# Fitting an antibody to a strand-and-loop surface of ribosomal protein uS5

This site on bacterial small ribosomal subunit protein uS5 posed a mixed chemical problem. Its strands carried leucines beside lysines, and the adjoining loops offered tyrosine, histidine and backbone polar groups. An antibody Fv had to cover the greasy parts without stranding the polar ones. All structures and binding outcomes here came from computed models of the complex, not from measurements.

Target sequence: MQEAGIGTTTDGIQEKLVAVRRTAKVVKGGRVFGFSALVVAGDGDGKVGFGLGKAREVPSAIQKATENARRNMISVPLYGATLHHAIKATHASSTVLMLPASEGTGVIAGNAMRAIFEVMGVQNVLAKCIGSSNPINVVRATFKGLKQMETPESVAAKRGKAIEEIVE

Starting antibody: VH: QVQLVQSGAEVKKPGASVKVSCKASGYDFDMYYMNWVRQAPGQGLEWMGWIIPVFGITNYAQKVQGRVTMTADTSTSTAYMDLRSLRSDDTAVYYCARSPIPPYNRGLDVWGQGTTVTVSS VL: DIVMTQTPLSLSVTPGQPASISCKSSQSLVNKYGVTFLYWYLQKPGQPPQLLIYKVSNRFSGVPDRFSGSGSGTDFTLKISRVEAEDVGIYYCMQGRQLPYTFGQGTKVEIK

Predicted structure:
């Protein structure tokens, strides 16, 4: 099997490798070298996760990251194929800005954020990373923002109001 | 408080250019469109276009397409509208106005004080 | 482009009396989610326009409750239940359904 043809698995989950880096860990007896992989996975319909995996070999690190991404999914409510509202979120020194966009805009984002949107089914979005572009921090900031997504229905339910009174 | 403060009045000859500035304060400049609207003397309002400051993405009304450039400097929270090849019918008050990003568009909720541009020979 | 047509273009009102302004669009302003993108602005003498009503009937912050908007599809109305001296100016409707955003011609409201 070859990685160039990676697509949707048989259960409808898309997976994308975001980053691989070499690692060093101090243990008794010296240093142990290995790899860390960052993978995102999603169902194309608002369900998305990410995972980190560490191993001595790259393929094993990717496999572990993929398993973790599949296990740690969140459900993000979407407004059609875009976001319900603008989001700005920070993790460490990475700040991400995500803006809803009209049909036909496409996904305008850097590599890490683009991977997240593509696997979760967002087709129209404007996104930018401000500050550090470290992929792990960017992914964590993005997920921090996505977890906070609110819908008109969720806001209306909290306030006991009609949905049309909330949509602004 | 949310505020848009524009540069001062300009008098120009036909064929010249004008650049109007709009400095924003009291809100996150990165999270809103900046629109430009003009009003000729004794006339109604005409939308000229908008910019998404962080991305530099613009949309211009067809009537001014090719003569207008809208820019923004996010480090100073300032938007600019540059109108070239001025004609006498470009005489107007020029407003900047912010708006939320679609699909939840509240409209033009905060306006600058306006900049009078007079084009005369 | 969506054409916005206001009537009347001028309105002279006795203080304390109601006023009503009609705005018609050449196309529906409703998106596929049922949201209607019709807005009302007031431009007082010597001032920039200010937002009064967004999305047909929602008063913007600080707008007195004597202002109300209504309508659907292509026909919209702004009402002032009791006109006061501070309500003098030119009222504009605007559509935000599609670019370019377009305004009505304006309705000048004066006190008799």

Numbering runs sequentially along each chain, without an antibody scheme. Each step was compared with the parent, meaning the best design up to that point.

## Step 1: Heavy-chain position 31

For this binder, heavy-chain methionine 31 to leucine was predicted to help binding, and it was kept. In CDR-H1, methionine had touched target Ala86, Ile87, Lys88 and Leu97, while leucine touched only Ala86 and Leu97. The contacts alone did not explain the gain.

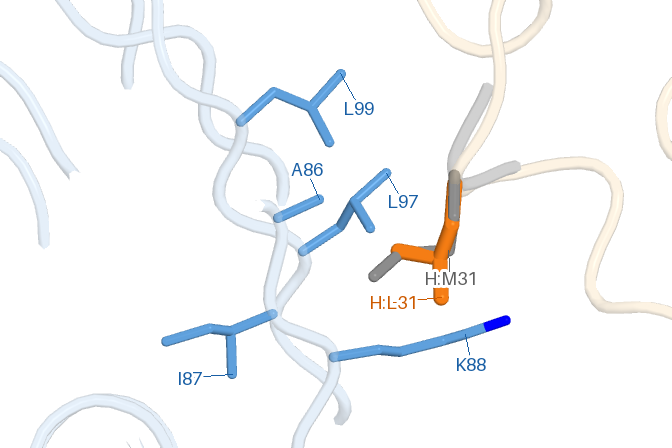
Heavy-chain methionine 31 (gray) to leucine (orange), with target Ala86, Ile87, Lys88 and Leu97 (blue). These views use one predicted model apiece and draw its polar contacts as dashes; the text follows the consensus of the predictions, so the two can differ.

## Step 2: Heavy-chain position 102

Heavy-chain proline 102 to serine was expected to strengthen the complex greatly, and it joined the parent. This CDR-H3 proline had only grazed target Pro100, and serine merely brushed Pro100 and Glu168. Removing proline's backbone constraint may have let the loop settle better.

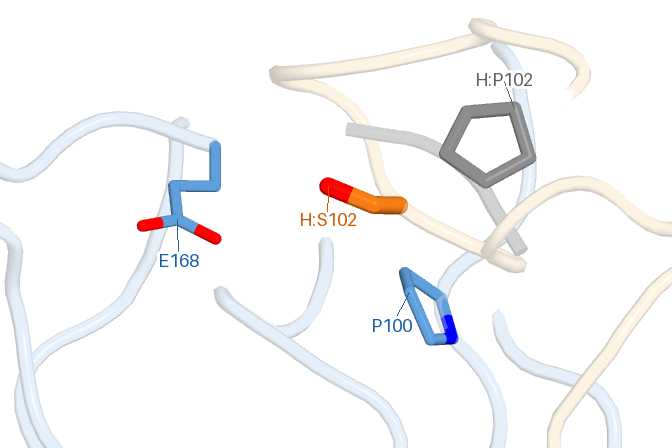
Heavy-chain proline 102 to serine, with target Pro100 and Glu168.

## Step 3: Heavy-chain position 28

The computed effect of heavy-chain aspartate 28 to phenylalanine was strongly unfavorable, so aspartate stayed. Its salt bridge from CDR-H1 to target Lys88 vanished, and the ring found no lasting contact. Charge pairing probably mattered here.

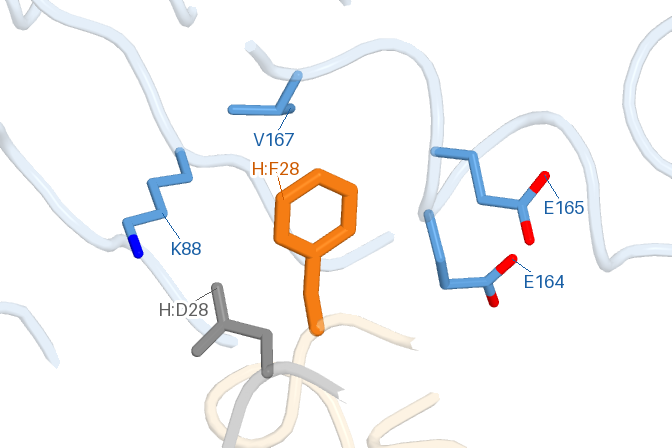
Heavy-chain aspartate 28 to phenylalanine, with target Lys88, Glu164, Glu165 and Val167.

## Step 4: Heavy-chain 103 and light-chain 33

Heavy-chain proline 103 to alanine with light-chain tyrosine 33 to phenylalanine made a weaker predicted binder, and neither was kept. Alanine gained backbone hydrogen bonds to target Tyr79 and His84 but lost proline's contact with Pro100. Phenylalanine still met target Tyr79 and added Gly80. Heavy-chain Ile101 gained a backbone hydrogen bond to target Ala86, while heavy-chain Tyr104 lost its bond to target His84. Neither mutation could be blamed alone.

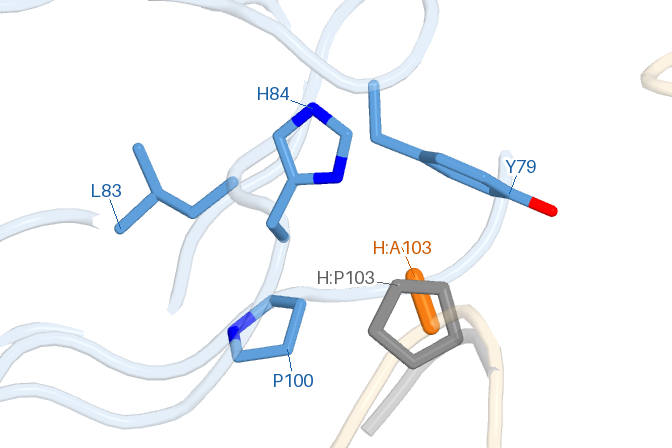
Heavy-chain proline 103 to alanine, with target Tyr79, His84 and Pro100.

## Step 5: Heavy-chain position 55

Heavy-chain phenylalanine 55 to lysine was predicted to hinder binding severely and was dropped. The CDR-H2 ring had rested against target Leu99, Leu126, Ala127 and Lys128, whereas the variant could not be placed reliably. A positive charge plausibly suited neither the leucines nor the neighboring lysine.

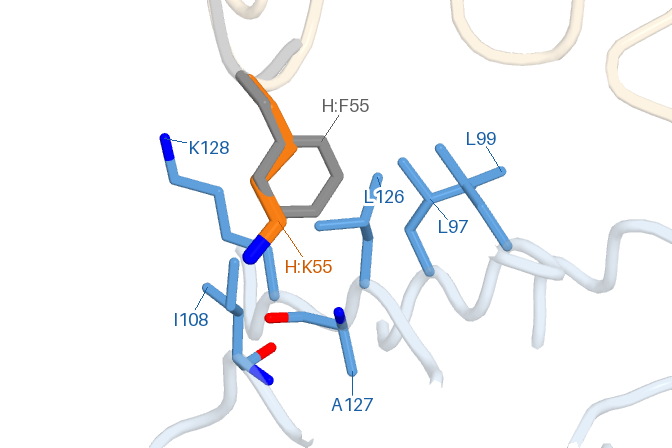
Heavy-chain phenylalanine 55 to lysine, overlaid on the parent's pose, with target Leu99, Leu126, Ala127 and Lys128.

## Step 6: Heavy-chain 55 and light-chain 54

Heavy-chain phenylalanine 55 to isoleucine plus light-chain tyrosine 54 to glutamate was expected to weaken the complex greatly, so the parent stood. Isoleucine kept the ring's partners except target Ala127. The framework tyrosine had leaned on target Glu168, but glutamate found no stable partner. Poorer packing and like-charge repulsion could both have contributed.

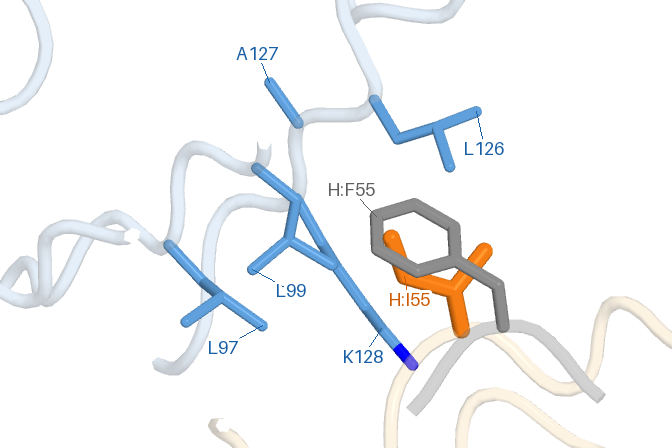
Heavy-chain phenylalanine 55 to isoleucine, with target Leu99, Leu126, Ala127 and Lys128.

## Step 7: Heavy-chain position 104

The modelled effect of heavy-chain tyrosine 104 to serine was favorable, and it was carried forward. Tyrosine had contacted target Tyr79, His84, Pro152 and Val167, hydrogen-bonding to His84, while serine retained only Tyr79. However, new packing appeared between heavy-chain Asp28 and target Lys88, heavy-chain Pro103 and target Thr82, and light-chain Val35 and target Tyr79. Less bulk may have let the other residues seat more closely.

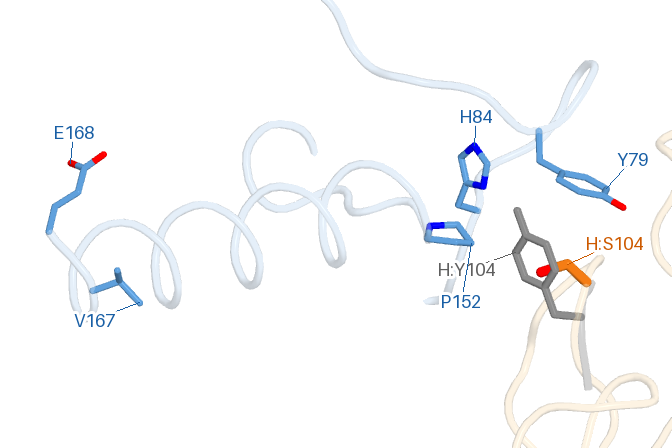
Heavy-chain tyrosine 104 to serine, with target Tyr79, His84, Pro152 and Val167.

## Step 8: Heavy-chain positions 28 and 101

Heavy-chain aspartate 28 to tryptophan with isoleucine 101 to valine gave a much weaker predicted binder and was discarded. Tryptophan touched target Lys88 without the salt bridge, valine kept target Leu99 but lost Pro100, and the antibody shifted. The lost charge pair echoed step 3, although valine may have shared the cost.

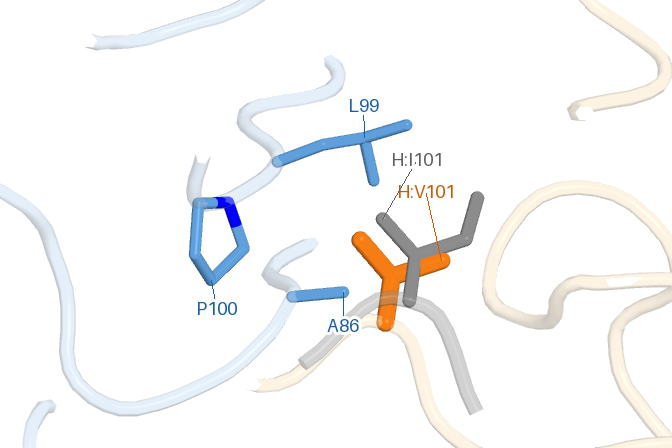
Heavy-chain isoleucine 101 to valine, with target Ala86, Leu99 and Pro100.

## Step 9: Heavy-chain positions 52 and 55

Heavy-chain isoleucine 52 to methionine with phenylalanine 55 to leucine was predicted to hinder binding, and neither was retained. Isoleucine had skimmed target Leu99 and Leu126, while methionine made no consistent contact. Leucine kept only target Leu99 of the ring's partners. The pose moved, and CDR-H3 gained contacts at target His84, His85 and Ala86, apparently too little to offset the CDR-H2 losses.

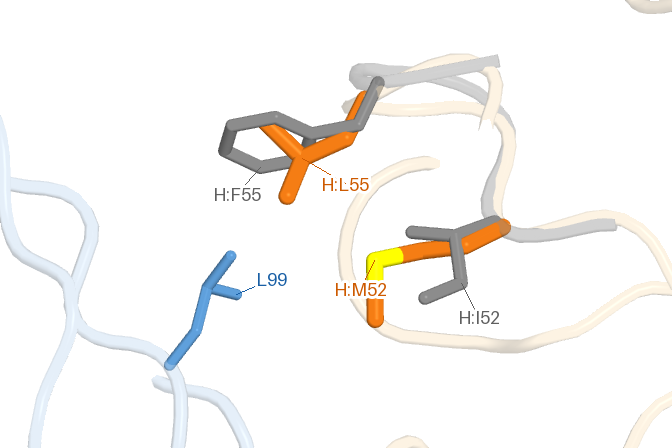
Heavy-chain phenylalanine 55 to leucine and isoleucine 52 to methionine, with target Leu99 and the parent overlaid on the new pose.

## Step 10: Heavy-chain 54 and light-chain 35

Heavy-chain valine 54 to alanine plus light-chain valine 35 to aspartate was expected to strengthen the complex, and both entered the parent. Alanine traded packing against target Leu97 and Lys128 for a backbone hydrogen bond to Lys128, one that valine had also made in the starting design. In CDR-L1, aspartate preserved the contact with target Tyr79 and added a hydrogen bond to it. A carboxylate suits a tyrosine hydroxyl, but the credit could not be divided.

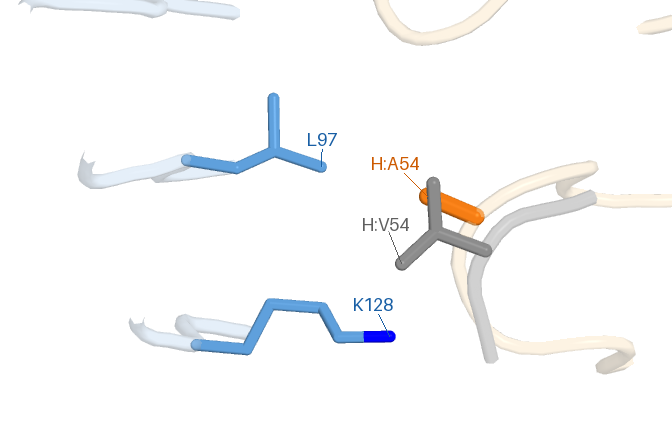
Heavy-chain valine 54 to alanine, with target Leu97 and Lys128.

## Step 11: Heavy-chain position 31

The computed effect of heavy-chain leucine 31 to phenylalanine was roughly neutral, so leucine stayed. Leucine by now touched target Ala86 and Ile87, and the ring added Lys88 and Leu97. Losses elsewhere, including the backbone hydrogen bond between heavy-chain Ile101 and target Ala86, may have cancelled that gain.

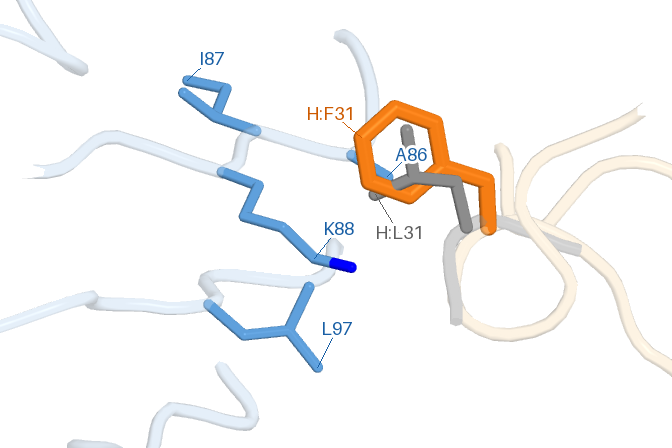
Heavy-chain leucine 31 to phenylalanine, with target Ala86, Ile87, Lys88 and Leu97.

## Step 12: Heavy-chain position 55

As a variant of the parent, heavy-chain phenylalanine 55 to histidine was a weaker predicted binder and was set aside. Histidine still reached target Leu99, Leu126 and Lys128 but missed Ala127. A smaller, more polar ring seemed a poorer match for this greasy patch.

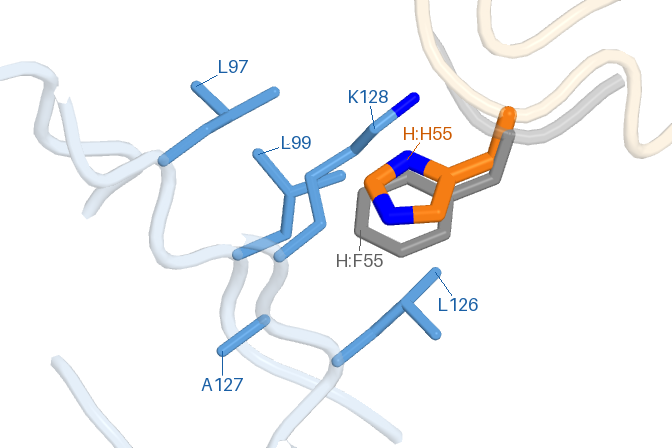
Heavy-chain phenylalanine 55 to histidine, with target Leu99, Leu126, Ala127 and Lys128.

## Step 13: Heavy-chain position 102

Heavy-chain serine 102 to phenylalanine was predicted to hinder binding, so serine remained. In this parent, serine hydrogen-bonded to the backbone of target His84. Phenylalanine instead lay against target His85, and heavy-chain Ile101 lost its backbone bond to target Ala86. The bulk probably disturbed the loop's fit.

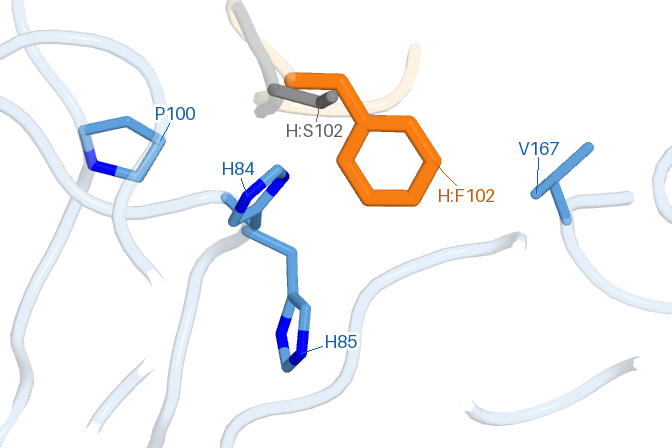
Heavy-chain serine 102 to phenylalanine, with target His84, His85 and Pro100.

## Step 14: Heavy-chain position 30

Heavy-chain aspartate 30 to threonine was expected to leave binding about unchanged and was not adopted. A hydrogen bond to target Lys88 replaced the salt bridge to it and the packing against Lys88 and Leu97. This charge seemed dispensable, perhaps because heavy-chain Asp28 already paired with the lysine.

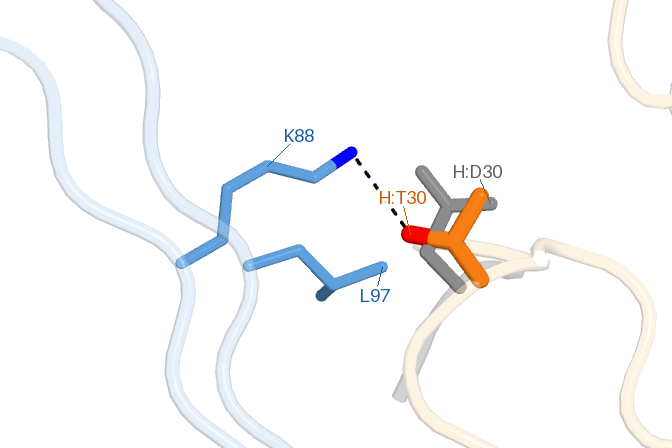
Heavy-chain aspartate 30 to threonine, with target Lys88 and Leu97.

## Step 15: Heavy-chain 101 and light-chain 31

The modelled effect of heavy-chain isoleucine 101 to phenylalanine with light-chain asparagine 31 to aspartate was unfavorable, and both were dropped. Phenylalanine preserved the backbone bond to target Ala86 and the contacts with Leu99 and Pro100, adding packing against Ala86. Aspartate hydrogen-bonded to target Tyr79 as asparagine had. These contacts left the decline unexplained.

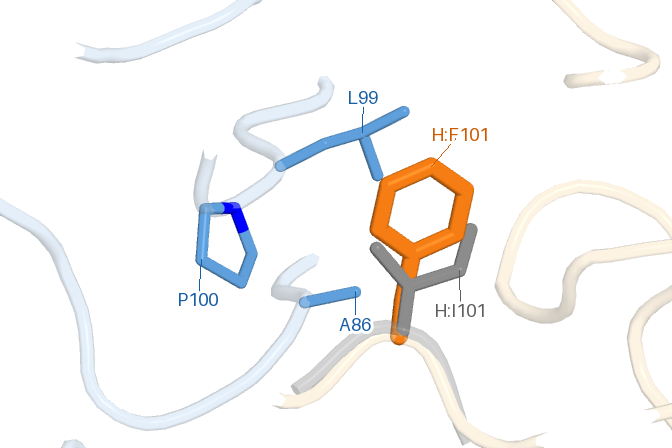
Heavy-chain isoleucine 101 to phenylalanine, with target Ala86, Leu99 and Pro100.

## Step 16: Heavy-chain position 30

Heavy-chain aspartate 30 to tyrosine was predicted to bind about as well as the parent, which stayed in place. Tyrosine gave up the salt bridge but still touched target Lys88 and Leu97, and reached Ile130. As with threonine, the charge appeared optional.

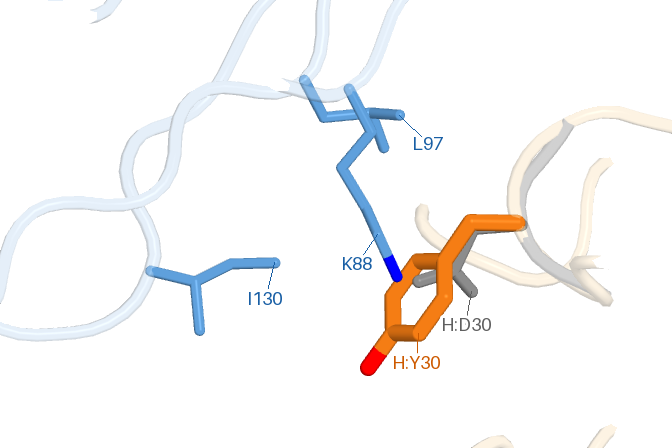
Heavy-chain aspartate 30 to tyrosine, with target Lys88, Leu97 and Ile130.

## Step 17: Heavy-chain positions 54 and 101

Heavy-chain alanine 54 to valine with isoleucine 101 to leucine was predicted to hinder binding, and neither was kept. Valine regained contact with target Leu97 and Lys128 but lost the backbone bond to Lys128. Leucine retained the bond to target Ala86 and the Leu99 contact, exchanging packing against Pro100 for Ala86. Either loss could have mattered.

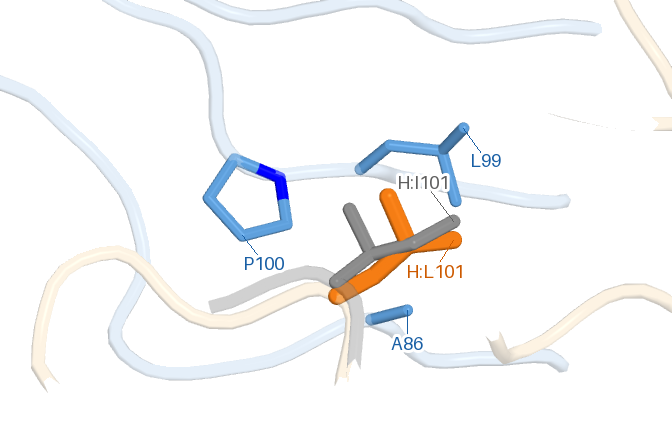
Heavy-chain isoleucine 101 to leucine, with target Ala86, Leu99 and Pro100.

## The resulting design and the target's preferences

The best design was the one from step 10, with far better predicted binding than the start. It carried heavy-chain Leu31, Ala54, Ser102 and Ser104, plus light-chain Asp35.

Final sequence: VH: QVQLVQSGAEVKKPGASVKVSCKASGYDFDLYYMNWVRQAPGQGLEWMGWIIPAFGITNYAQKVQGRVTMTADTSTSTAYMDLRSLRSDDTAVYYCARSPISPSNRGLDVWGQGTTVTVSS VL: DIVMTQTPLSLSVTPGQPASISCKSSQSLVNKYGDTFLYWYLQKPGQPPQLLIYKVSNRFSGVPDRFSGSGSGTDFTLKISRVEAEDVGIYYCMQGRQLPYTFGQGTKVEIK

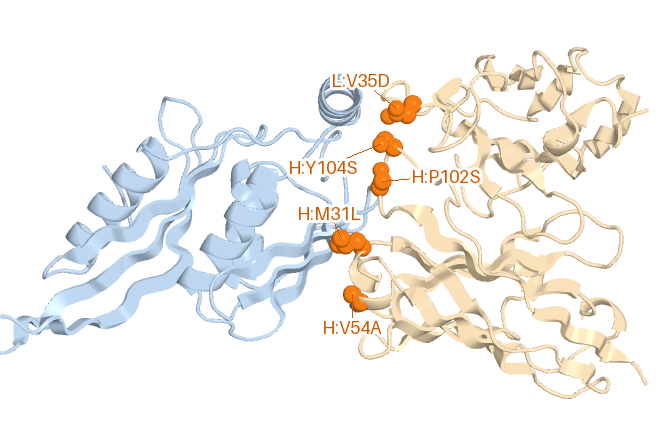
The whole final complex, with the target pale blue, the antibody pale orange and side chains differing from the start as orange spheres.

On the strands, the predictions favored a hydrophobic aromatic ring, heavy-chain Phe55, over target Leu99, Leu126 and Ala127, and an acid, heavy-chain Asp28, opposite target Lys88. Heavy-chain position 30 tolerated threonine or tyrosine, and position 31 accepted leucine or phenylalanine.

Toward the target's loops, they favored small polar serines at heavy-chain 102 and 104. Heavy-chain Ile101 and Pro103 against target Pro100, heavy-chain Ala54 beside target Lys128, and light-chain Asp35 bonding to target Tyr79 were also preferred, though only on evidence from paired mutations.

The models argued against replacing heavy-chain Phe55, trading heavy-chain Asp28 for an aromatic, or putting proline or a bulky ring at heavy-chain 102. A side chain that touched more of the target did not reliably improve predicted binding.